Side-chain changes in an antibody Fv modelled against RNA polymerase subunit delta

The target was DNA-directed RNA polymerase subunit delta from Mycoplasmatota, possibly a single domain of it.

Target sequence: MKTMVDVAIEYLNSHGQDNFENIFTAVKKEFQEKWQNEAKKNNLTMEEILVKKTGEFYKLLTVYAKFTHLGNNEWDLSYIEK

Starting Fv, numbered sequentially along each chain: VH: QVQLVQSGAEVKKPGSSVKVSCKASGGNFFDGAPSWVRQAPGQGLEWMGWIMPGINYRNYAQKFQGRVIITADESSNTAYMELNSLKSEDTAVYYCAKELLDDDDEDDDDFYHPLAIWGQGTMVTVSS VL: DIVLTQTPLSLPVSLGDQASISCRSSQSLLDSDGNTSLHWYLQKPGQSPKLLIYKVSNRASGVPDRFSGSGSGTDFTLKISRVEAEDLGVYFCSQDDDSLRSTFGAGTKLELK

Predicted complex (target, then binder):
């Protein structure tokens, strides 16, 4: 089962460095059905649950060694992941 | 270890604005979602909002929507909170605070927001 | 917003006593991942708040093991097994919901009899 990390790695390998919004669009596309079901179960709108998912993905980009912040909202894989 | 140092105390008149700064040292301010929390004299804690500085994404408590602006400057490792249209009931100590992100479990996709690191607070007094 | 109700609002103790502070939420704090983002803070006089317990029962770094948190759903408890002078102050519970919006309880003042 793919994780958000797996999707982001696949995206960055094929597209090169990109901004958060574009990378997260690929992540949202992969998990859209799962997150829609999760929102329904918890009586949340999709917009509401996406705040938390945005925070989770931002955490992955900022603190894990797999990713590097290049500044000015540009993100890429760390050297060790390639 | 990260330390948060805030700007000095301010005395303001009703209807004016205040902008409080919060500078991080000894660490990266951009690895989380720092918050602003205020405390009126003798009262409890009231969350105002947060910012994810690396992507400039903000969320505000409903009570402050339209009056608060939270910003960040990556180059100076500093966050700001501006509160407009001040009233006497805005007299409070204003804190910046941030979570200490757990980086040892990349399989944990839960985000939680405990405020582990706090600034010293900035007293803002609003009086006519 | 989710309301957190703390009881008691004031808790007079003698040093060495066990203390117990309750936090009750207006709705279940069980999130979509099966976790509960309920945290406890201590604010000593003249100081900034300090994180004690995160996610119900996890002690923050440097917090003594005489502090413990428990609970689920809507009912949560912070316990201090033997109160020391350094434990006096105001205790706040807090929560962050699935939209990462936070609320705090009104506080419980732990003070000497």
């Amino acid at each position: 089962m793919k994780t958000m990390v797996d999707v982001a790695i696949e995206y960055l390998n094929s597209h090169g460095q990109d901004n958060f919004e574009n990378i997260f669009t690929a992540v949202k596309k992969e998990f859209q059905e799962k997150w829609q079901n999760e929102a329904k179960k918890n009586n949340l709108t999709m917009e509401e649950i996406l705040v938390k998912k945005t925070g989770e993905f931002y955490k992955l980009l900022t603190v894990y060694a797999k990713f590097t912040h290049l500044g000015n909202n540009e993100w890429d894989l760390s050297y060790i992941e390639k | 270890q990260v330390q948060l140092v805030q700007s000095g105390a301010e005395v303001k008149k009703p209807g004016s604005s205040v902008k409080v700064s919060c500078k991080a040292s000894g660490g990266n301010f951009f690895d989380g979602a720092p918050s602003w929390v205020r405390q009126a004299p003798g009262q409890g804690l009231e969350w105002m909002g947060w910012i994810m500085p690396g992507i400039n994404y903000r969320n505000y408590a409903q009570k402050f929507q339209g009056r608060v602006i939270i910003t960040a400057d990556e180059s100076s490792n500093t966050a700001y909170m501006e509160l407009n249209s001040l009233k006497s009931e805005d007299t409070a100590v204003y804190y910046c605070a941030k979570e200490l992100l757990d980086d040892d479990d990349e399989d944990d996709d839960d985000f939680y927001h405990p405020l582990a690191i706090w600034g010293q607070g900035t007293m803002v007094t609003v009086s006519s | 917003d989710i309301v957190l109700t703390q009881t008691p609002l004031s808790l007079p103790v003698s040093l060495g006593d066990q203390a117990s502070i309750s936090c009750r939420s207006s709705q279940s704090l069980l999130d979509s991942d099966g976790n509960t983002s309920l945290h406890w803070y201590l604010q000593k006089p003249g100081q900034s708040p300090k994180l004690l317990i995160y996610k119900v029962s996890n002690r923050a770094s440097g917090v003594p093991d005489r502090f413990s948190g428990s609970g689920s759903g809507t009912d949560f408890t912070l316990k201090i097994s033997r109160v020391e002078a350094e434990d006096l102050g105001v205790y706040f519970c807090s929560q962050d919901d699935d939209s990462l919006r936070s609320t705090f309880g009104a506080g419980t003042k732990l003070e000497l009899k």

Every structure and binding effect described here was predicted by computation, and none was measured.

The first step, heavy G32->F / heavy D109->E / light L100->E, was predicted to be strongly deleterious, and the starting design was retained. Light L100 had rested against target V51 and K52, while heavy G32 grazed target Y58. The variant could not be placed reliably, so crowding by the new ring, or a carboxylate against valine, could only be suspected.

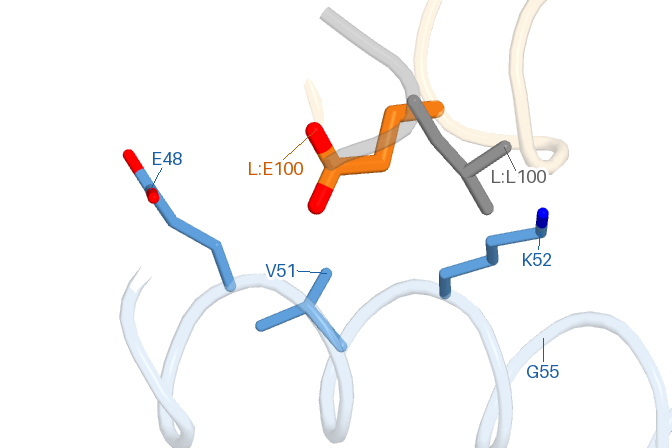
Light L100->E beside target E48, V51, K52 and G55, with the old side chain gray, the new one orange and target residues blue. In every panel, a dashed line is a polar contact in that particular model; only those that persist from model to model count as bonds in the text.

With heavy Y57->W / heavy D108->E / heavy H113->F, computed binding went up, and all three changes were carried forward. Heavy Y57 had touched target T54, and the broader indole covered V51 as well, a contact that heavy W50 gave up. Heavy F113 lay against target K59, where histidine had made no lasting contact, and heavy E99 gained a salt bridge to that lysine. Since heavy E108 stayed free, the aromatic changes were the likelier contributors.

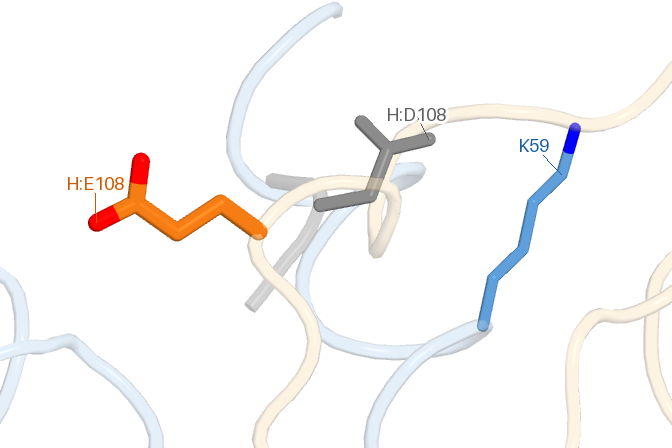
Heavy D108->E, shown with target K59.

Heavy D31->Q / heavy D110->N / light S32->Y was predicted to be neutral and was not adopted. Heavy Q31 hydrogen-bonded to the backbone of target T62. Light S32 had bonded to target K52, whereas tyrosine spread across E38, N42, I49, K52 and K53 and bonded to K53 and E56. Salt bridges from light D31 to target K52 and light D33 to target K53 disappeared, perhaps cancelling the gain.

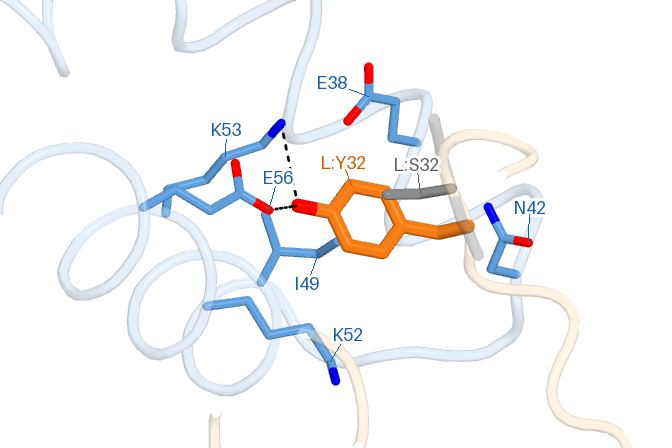
Light S32->Y among target E38, N42, I49, K52, K53 and E56.

The next step, heavy D110->N / heavy F111->L / light D33->N, underperformed the best design so far in silico. Leucine preserved the phenylalanine's contact with target L60, and heavy position 110 remained unengaged. Neutralizing light D33 relieved its closeness to the acidic target E38 and E56 but removed its salt bridges to K52 and K53. The attraction may have been worth more than the repulsion cost.

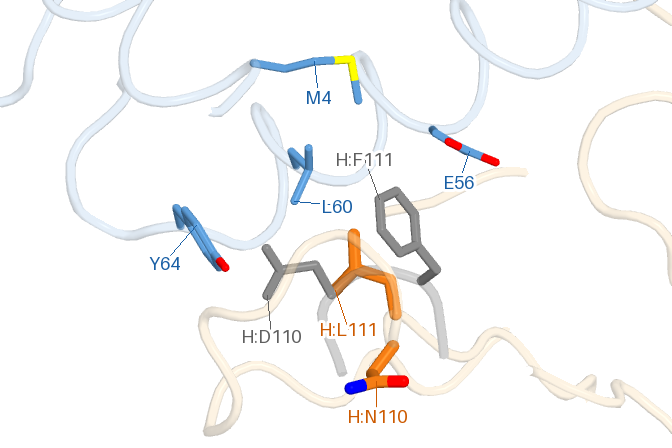
Heavy F111->L / heavy D110->N near target M4, E56, L60 and Y64.

Computed binding went down with heavy A33->W / heavy D107->L / light D98->W. Heavy W33 reached target G55 and Y58, which alanine had not, and heavy L107 found no partner. Light W98 covered target N42, L44, I49 and K52 but surrendered the aspartate's salt bridge to K52, while light D33 lost its bridge to target K53. Added packing apparently did not repay the lost charge pairing.

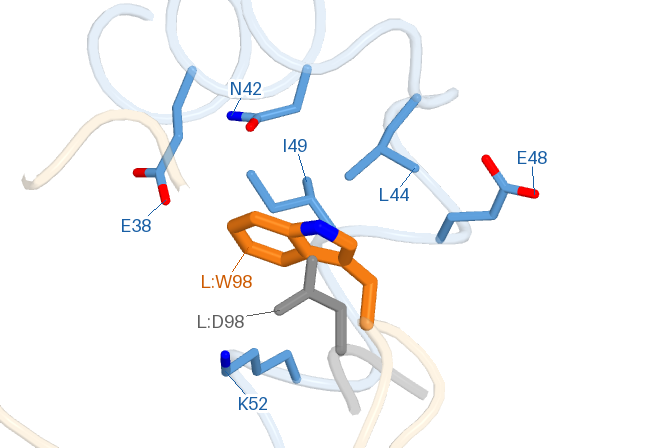
Light D98->W with target N42, L44, I49 and K52.

Heavy G54->W / heavy I55->N / light D98->Q was expected to hurt badly, and the variant yielded no trustworthy pose. Previously, the backbone of heavy G54 had bonded to target Y58, heavy I55 had nestled against target F20 and Y58, and light D98 had paired with target K52. Bulk at the glycine, a polar amide on the aromatic patch and the missing charge were all plausible causes.

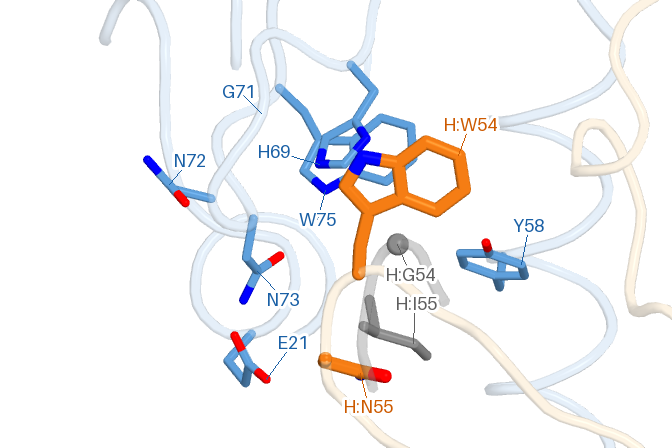
Heavy G54->W / heavy I55->N, laid onto the earlier design's pose, near target Y58, H69, N73 and W75.

A variant carrying heavy G32->R / heavy F113->N was predicted to bind much worse. The glycine's backbone bond to target T62 gave way to an arginine pressed against target K59, bringing positive charges together. Heavy N113 only brushed that lysine, which phenylalanine had packed against. Both changes probably made the surroundings of target K59 less favorable.

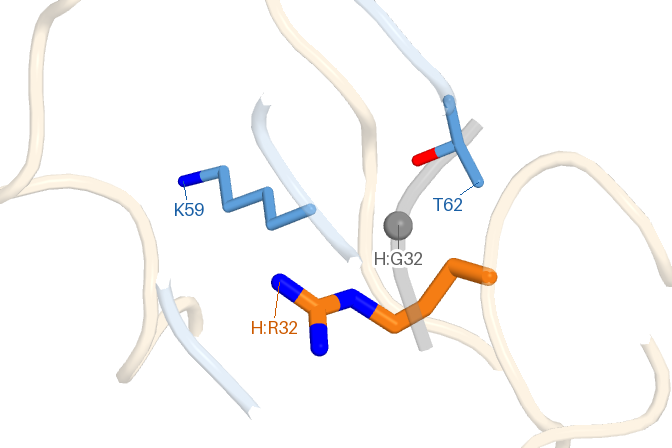
Heavy G32->R beside target K59 and T62.

Heavy D103->E / heavy E106->L outperformed the best design so far in silico and replaced it. Heavy D103 had merely grazed target V63, but the longer glutamate lay against Y64 and bonded to the backbone of A65. Heavy E106 had lacked a stable partner, whereas leucine settled among target K59, L60, V63 and Y64. This largely nonpolar patch plausibly suited leucine, although the two contributions were not separated.

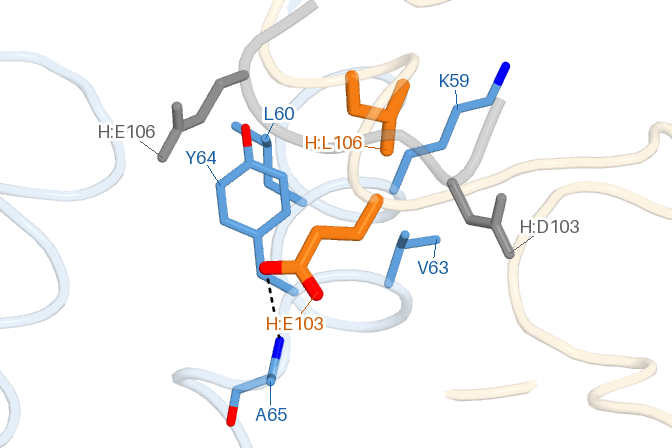
Heavy E106->L / heavy D103->E with target K59, L60, V63, Y64 and A65, the old binder laid onto the new pose.

The step to heavy D31->G / heavy G32->N / heavy G54->D was predicted to be deleterious. New hydrogen bonds joined heavy N32 to target K59 and heavy D54 to target H69. However, the packing of heavy D31 on target T62 and V63 faded, and target Y58 lost its bonds to the backbone at heavy positions 30 and 54. Moving glycines in and out of these loops may have disturbed their shape.

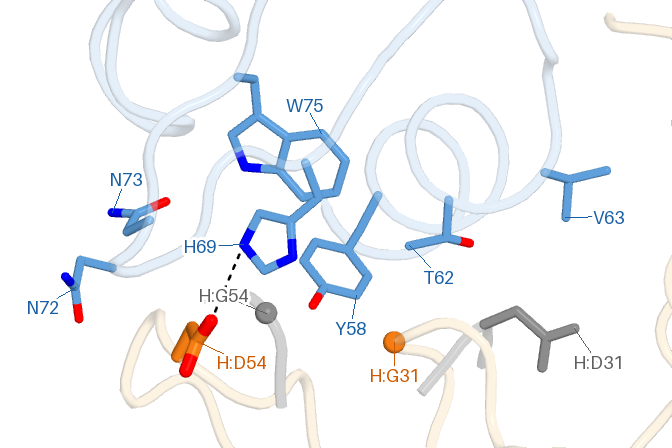
Heavy G54->D / heavy D31->G near target Y58, T62, V63, H69 and N73.

After heavy G32->M / heavy W57->V / heavy D102->Y, computed binding went down sharply. Methionine reached target K59 and V63, but valine lost the indole's hold on V51 and T54, and tyrosine made no persistent contact. The whole pose shifted, and heavy E103 left target Y64. Either the smaller side chain at heavy 57 or the larger one at heavy 32 could have unseated the binder.

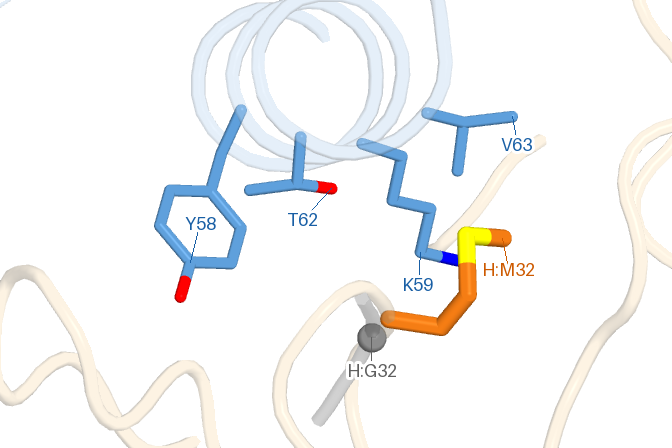
Heavy G32->M among target Y58, K59, T62 and V63.

Heavy F29->L / heavy F30->I left computed binding essentially unchanged and was set aside. Neither residue at heavy 29 engaged the target. Heavy I30 kept the backbone bond to target Y58 and added packing against H69, while elsewhere heavy Y112 lost a hydrogen bond to target E56. Neither phenyl ring seemed essential.

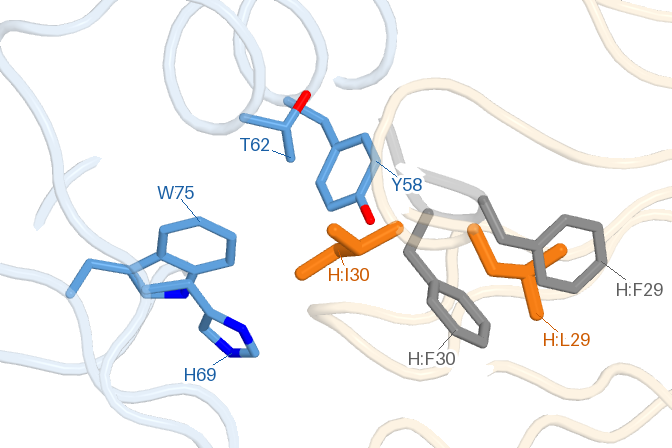
Heavy F30->I / heavy F29->L with target Y58, T62, H69 and W75.

The combination heavy N28->L / heavy D31->Q / heavy Y112->H was expected neither to help nor to hurt, and was not kept. Heavy L28 stayed clear of the target, and heavy Q31 added a bond to the backbone of target T62. Histidine lost the packing and hydrogen bonds that heavy Y112 had made with target K52 and E56. Either the glutamine compensated, or the tyrosine mattered less than its contacts suggested.

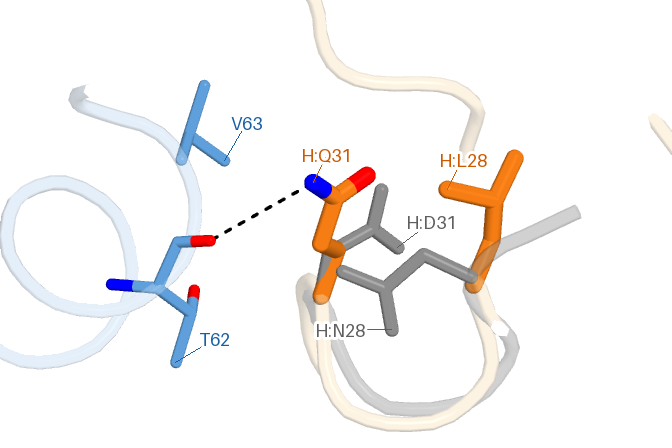
Heavy D31->Q / heavy N28->L beside target T62 and V63.

With heavy P53->D / light D98->E, the Fv was predicted to bind worse. Light E98 added a salt bridge to the existing packing on target K52, and heavy position 53 only skimmed target Y58 before and after, so the direct contacts did not explain the decline. Losing proline may have loosened its loop. Elsewhere, heavy F30 lost its bond to target Y58, and heavy L106 slipped off target K59.

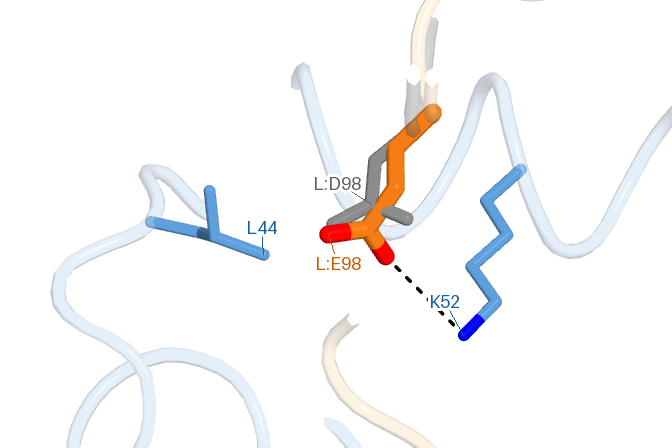
Light D98->E next to target L44 and K52.

Heavy L106->W / light S99->I underperformed in silico. Leucine had touched target K59, L60, V63 and Y64, but tryptophan kept only L60 and Y64, suggesting that the flat ring fitted the patch less well. Light I99 reached target L44 and E48, which serine had not, yet light D33 lost its salt bridge to target K52.

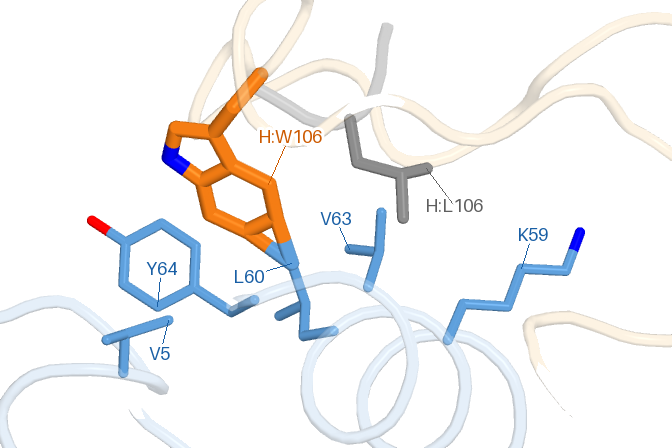
Heavy L106->W with target V5, K59, L60, V63 and Y64.

The pair heavy D31->P / light S32->N was predicted to be highly deleterious. Proline kept only a glancing contact with target T62 and V63, where aspartate had packed. Asparagine gave up the serine's packing on target N42 and its hydrogen bond to K52. Neighboring light D33 also lost its bridge to target K52, so the light-chain loop may have been displaced.

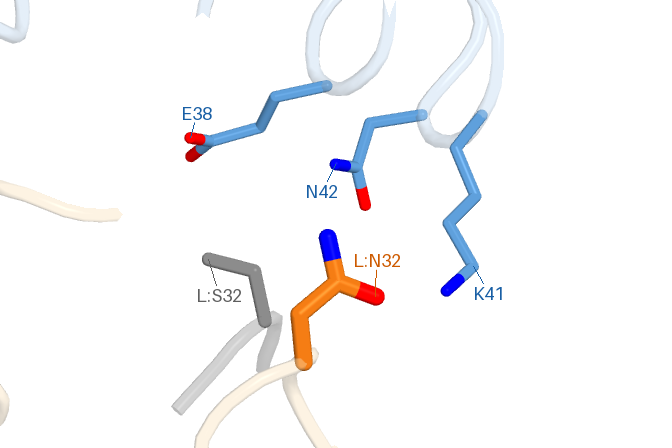
Light S32->N near target E38, K41 and N42, the old binder laid onto the new pose.

Heavy F30->I / heavy M52->F / heavy F111->M was predicted to be beneficial, and the variant became the best design so far. Heavy I30 added packing on target T62 and H69, although the same change had appeared in a neutral step. Heavy F52 met target G55 and Y58 as methionine had, now offering a ring to the tyrosine. Flexible heavy M111 retained target E56 and L60 and added packing on K59. Salt bridges also returned from light D31 to target K52 and light D33 to target K53. No single change could be credited.

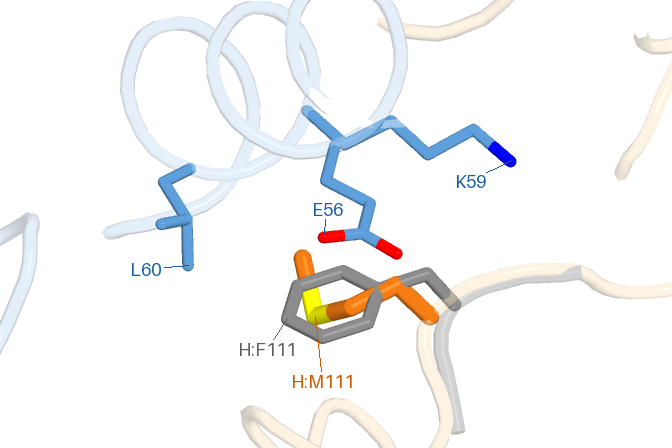
Heavy F111->M beside target E56, K59 and L60.

Computed binding went down for heavy M111->H / heavy Y112->R / light D98->F. Histidine kept the backbone bond to target K59 but lost the methionine's packing on K59 and L60. Arginine held none of the tyrosine's contacts with target K52, G55, E56 and K59. Light F98 still touched target L44 and K52 but could form no salt bridge. Poorer packing and charge pairing probably shared the blame.

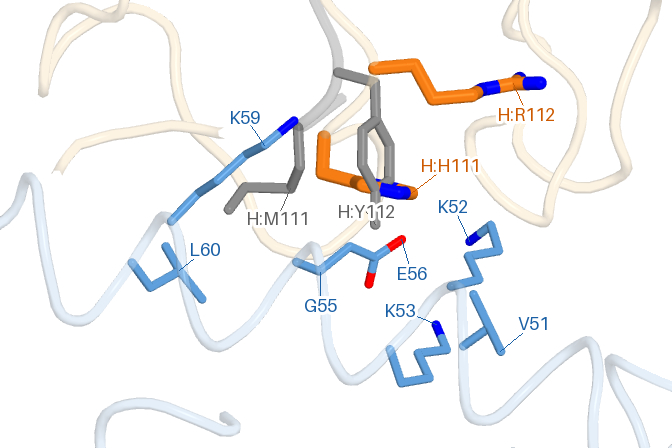
Heavy M111->H / heavy Y112->R along target K52, G55, E56, K59 and L60.

Heavy D31->P / light D33->N / light S99->G was expected to hurt and was not taken forward. Here proline did pack against target T62 and V63, but adjacent heavy I30 lost its contacts with target Y58 and H69. Light S99 had little contact to lose. Light N33 again forfeited the bridges to target K52 and K53, and light D31 lost its own, consistent with a preference for acidic partners at these lysines.

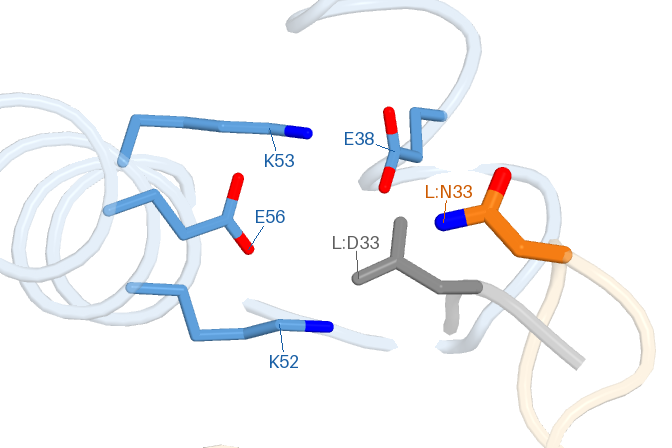
Light D33->N with target E38, K52, K53 and E56.

The best design overall carried heavy F30->I / M52->F / Y57->W / D103->E / E106->L / D108->E / F111->M / H113->F, with the light chain unchanged. It was predicted to bind far better than the starting Fv, and its interface was modelled with confidence.

Final Fv sequence: VH: QVQLVQSGAEVKKPGSSVKVSCKASGGNFIDGAPSWVRQAPGQGLEWMGWIFPGINWRNYAQKFQGRVIITADESSNTAYMELNSLKSEDTAVYYCAKELLDEDDLDEDDMYFPLAIWGQGTMVTVSS VL: DIVLTQTPLSLPVSLGDQASISCRSSQSLLDSDGNTSLHWYLQKPGQSPKLLIYKVSNRASGVPDRFSGSGSGTDFTLKISRVEAEDLGVYFCSQDDDSLRSTFGAGTKLELK

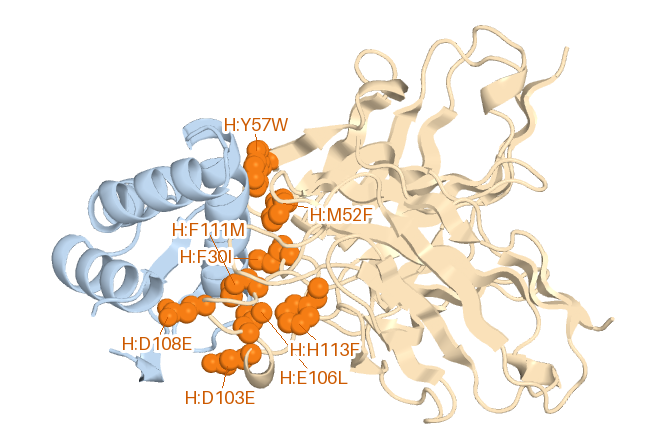
The whole final complex, with the target pale blue, the binder pale orange and side chains that differ from the start as orange spheres.

The predictions favored fitted nonpolar packing by the heavy chain, although changes always came in groups and each positional preference remained an inference. Aromatic residues suited heavy 57, over target V51 and T54, and heavy 52, over target G55 and Y58. Aliphatic or flexible side chains suited the other patches: heavy I55 on target F20 and Y58, heavy I30 on target T62 and H69, heavy L106 on target V63 and Y64, and heavy M111 on target K59 and L60.

Around this packing, the predictions favored acidic residues. Light D31, D33 and D98 paired with target K52, light D33 also with target K53, and heavy E99 with target K59, while heavy E103 reached the backbone of target A65.

They argued against replacing heavy G32 or G54, light D33 or light D98, since every step that did so lowered computed binding. Proline at heavy 31, valine at heavy 57, tryptophan at heavy 106 and a positive charge beside target K59 also accompanied predicted losses. Larger side chains that gained contacts while the light chain lost salt bridges brought no predicted benefit.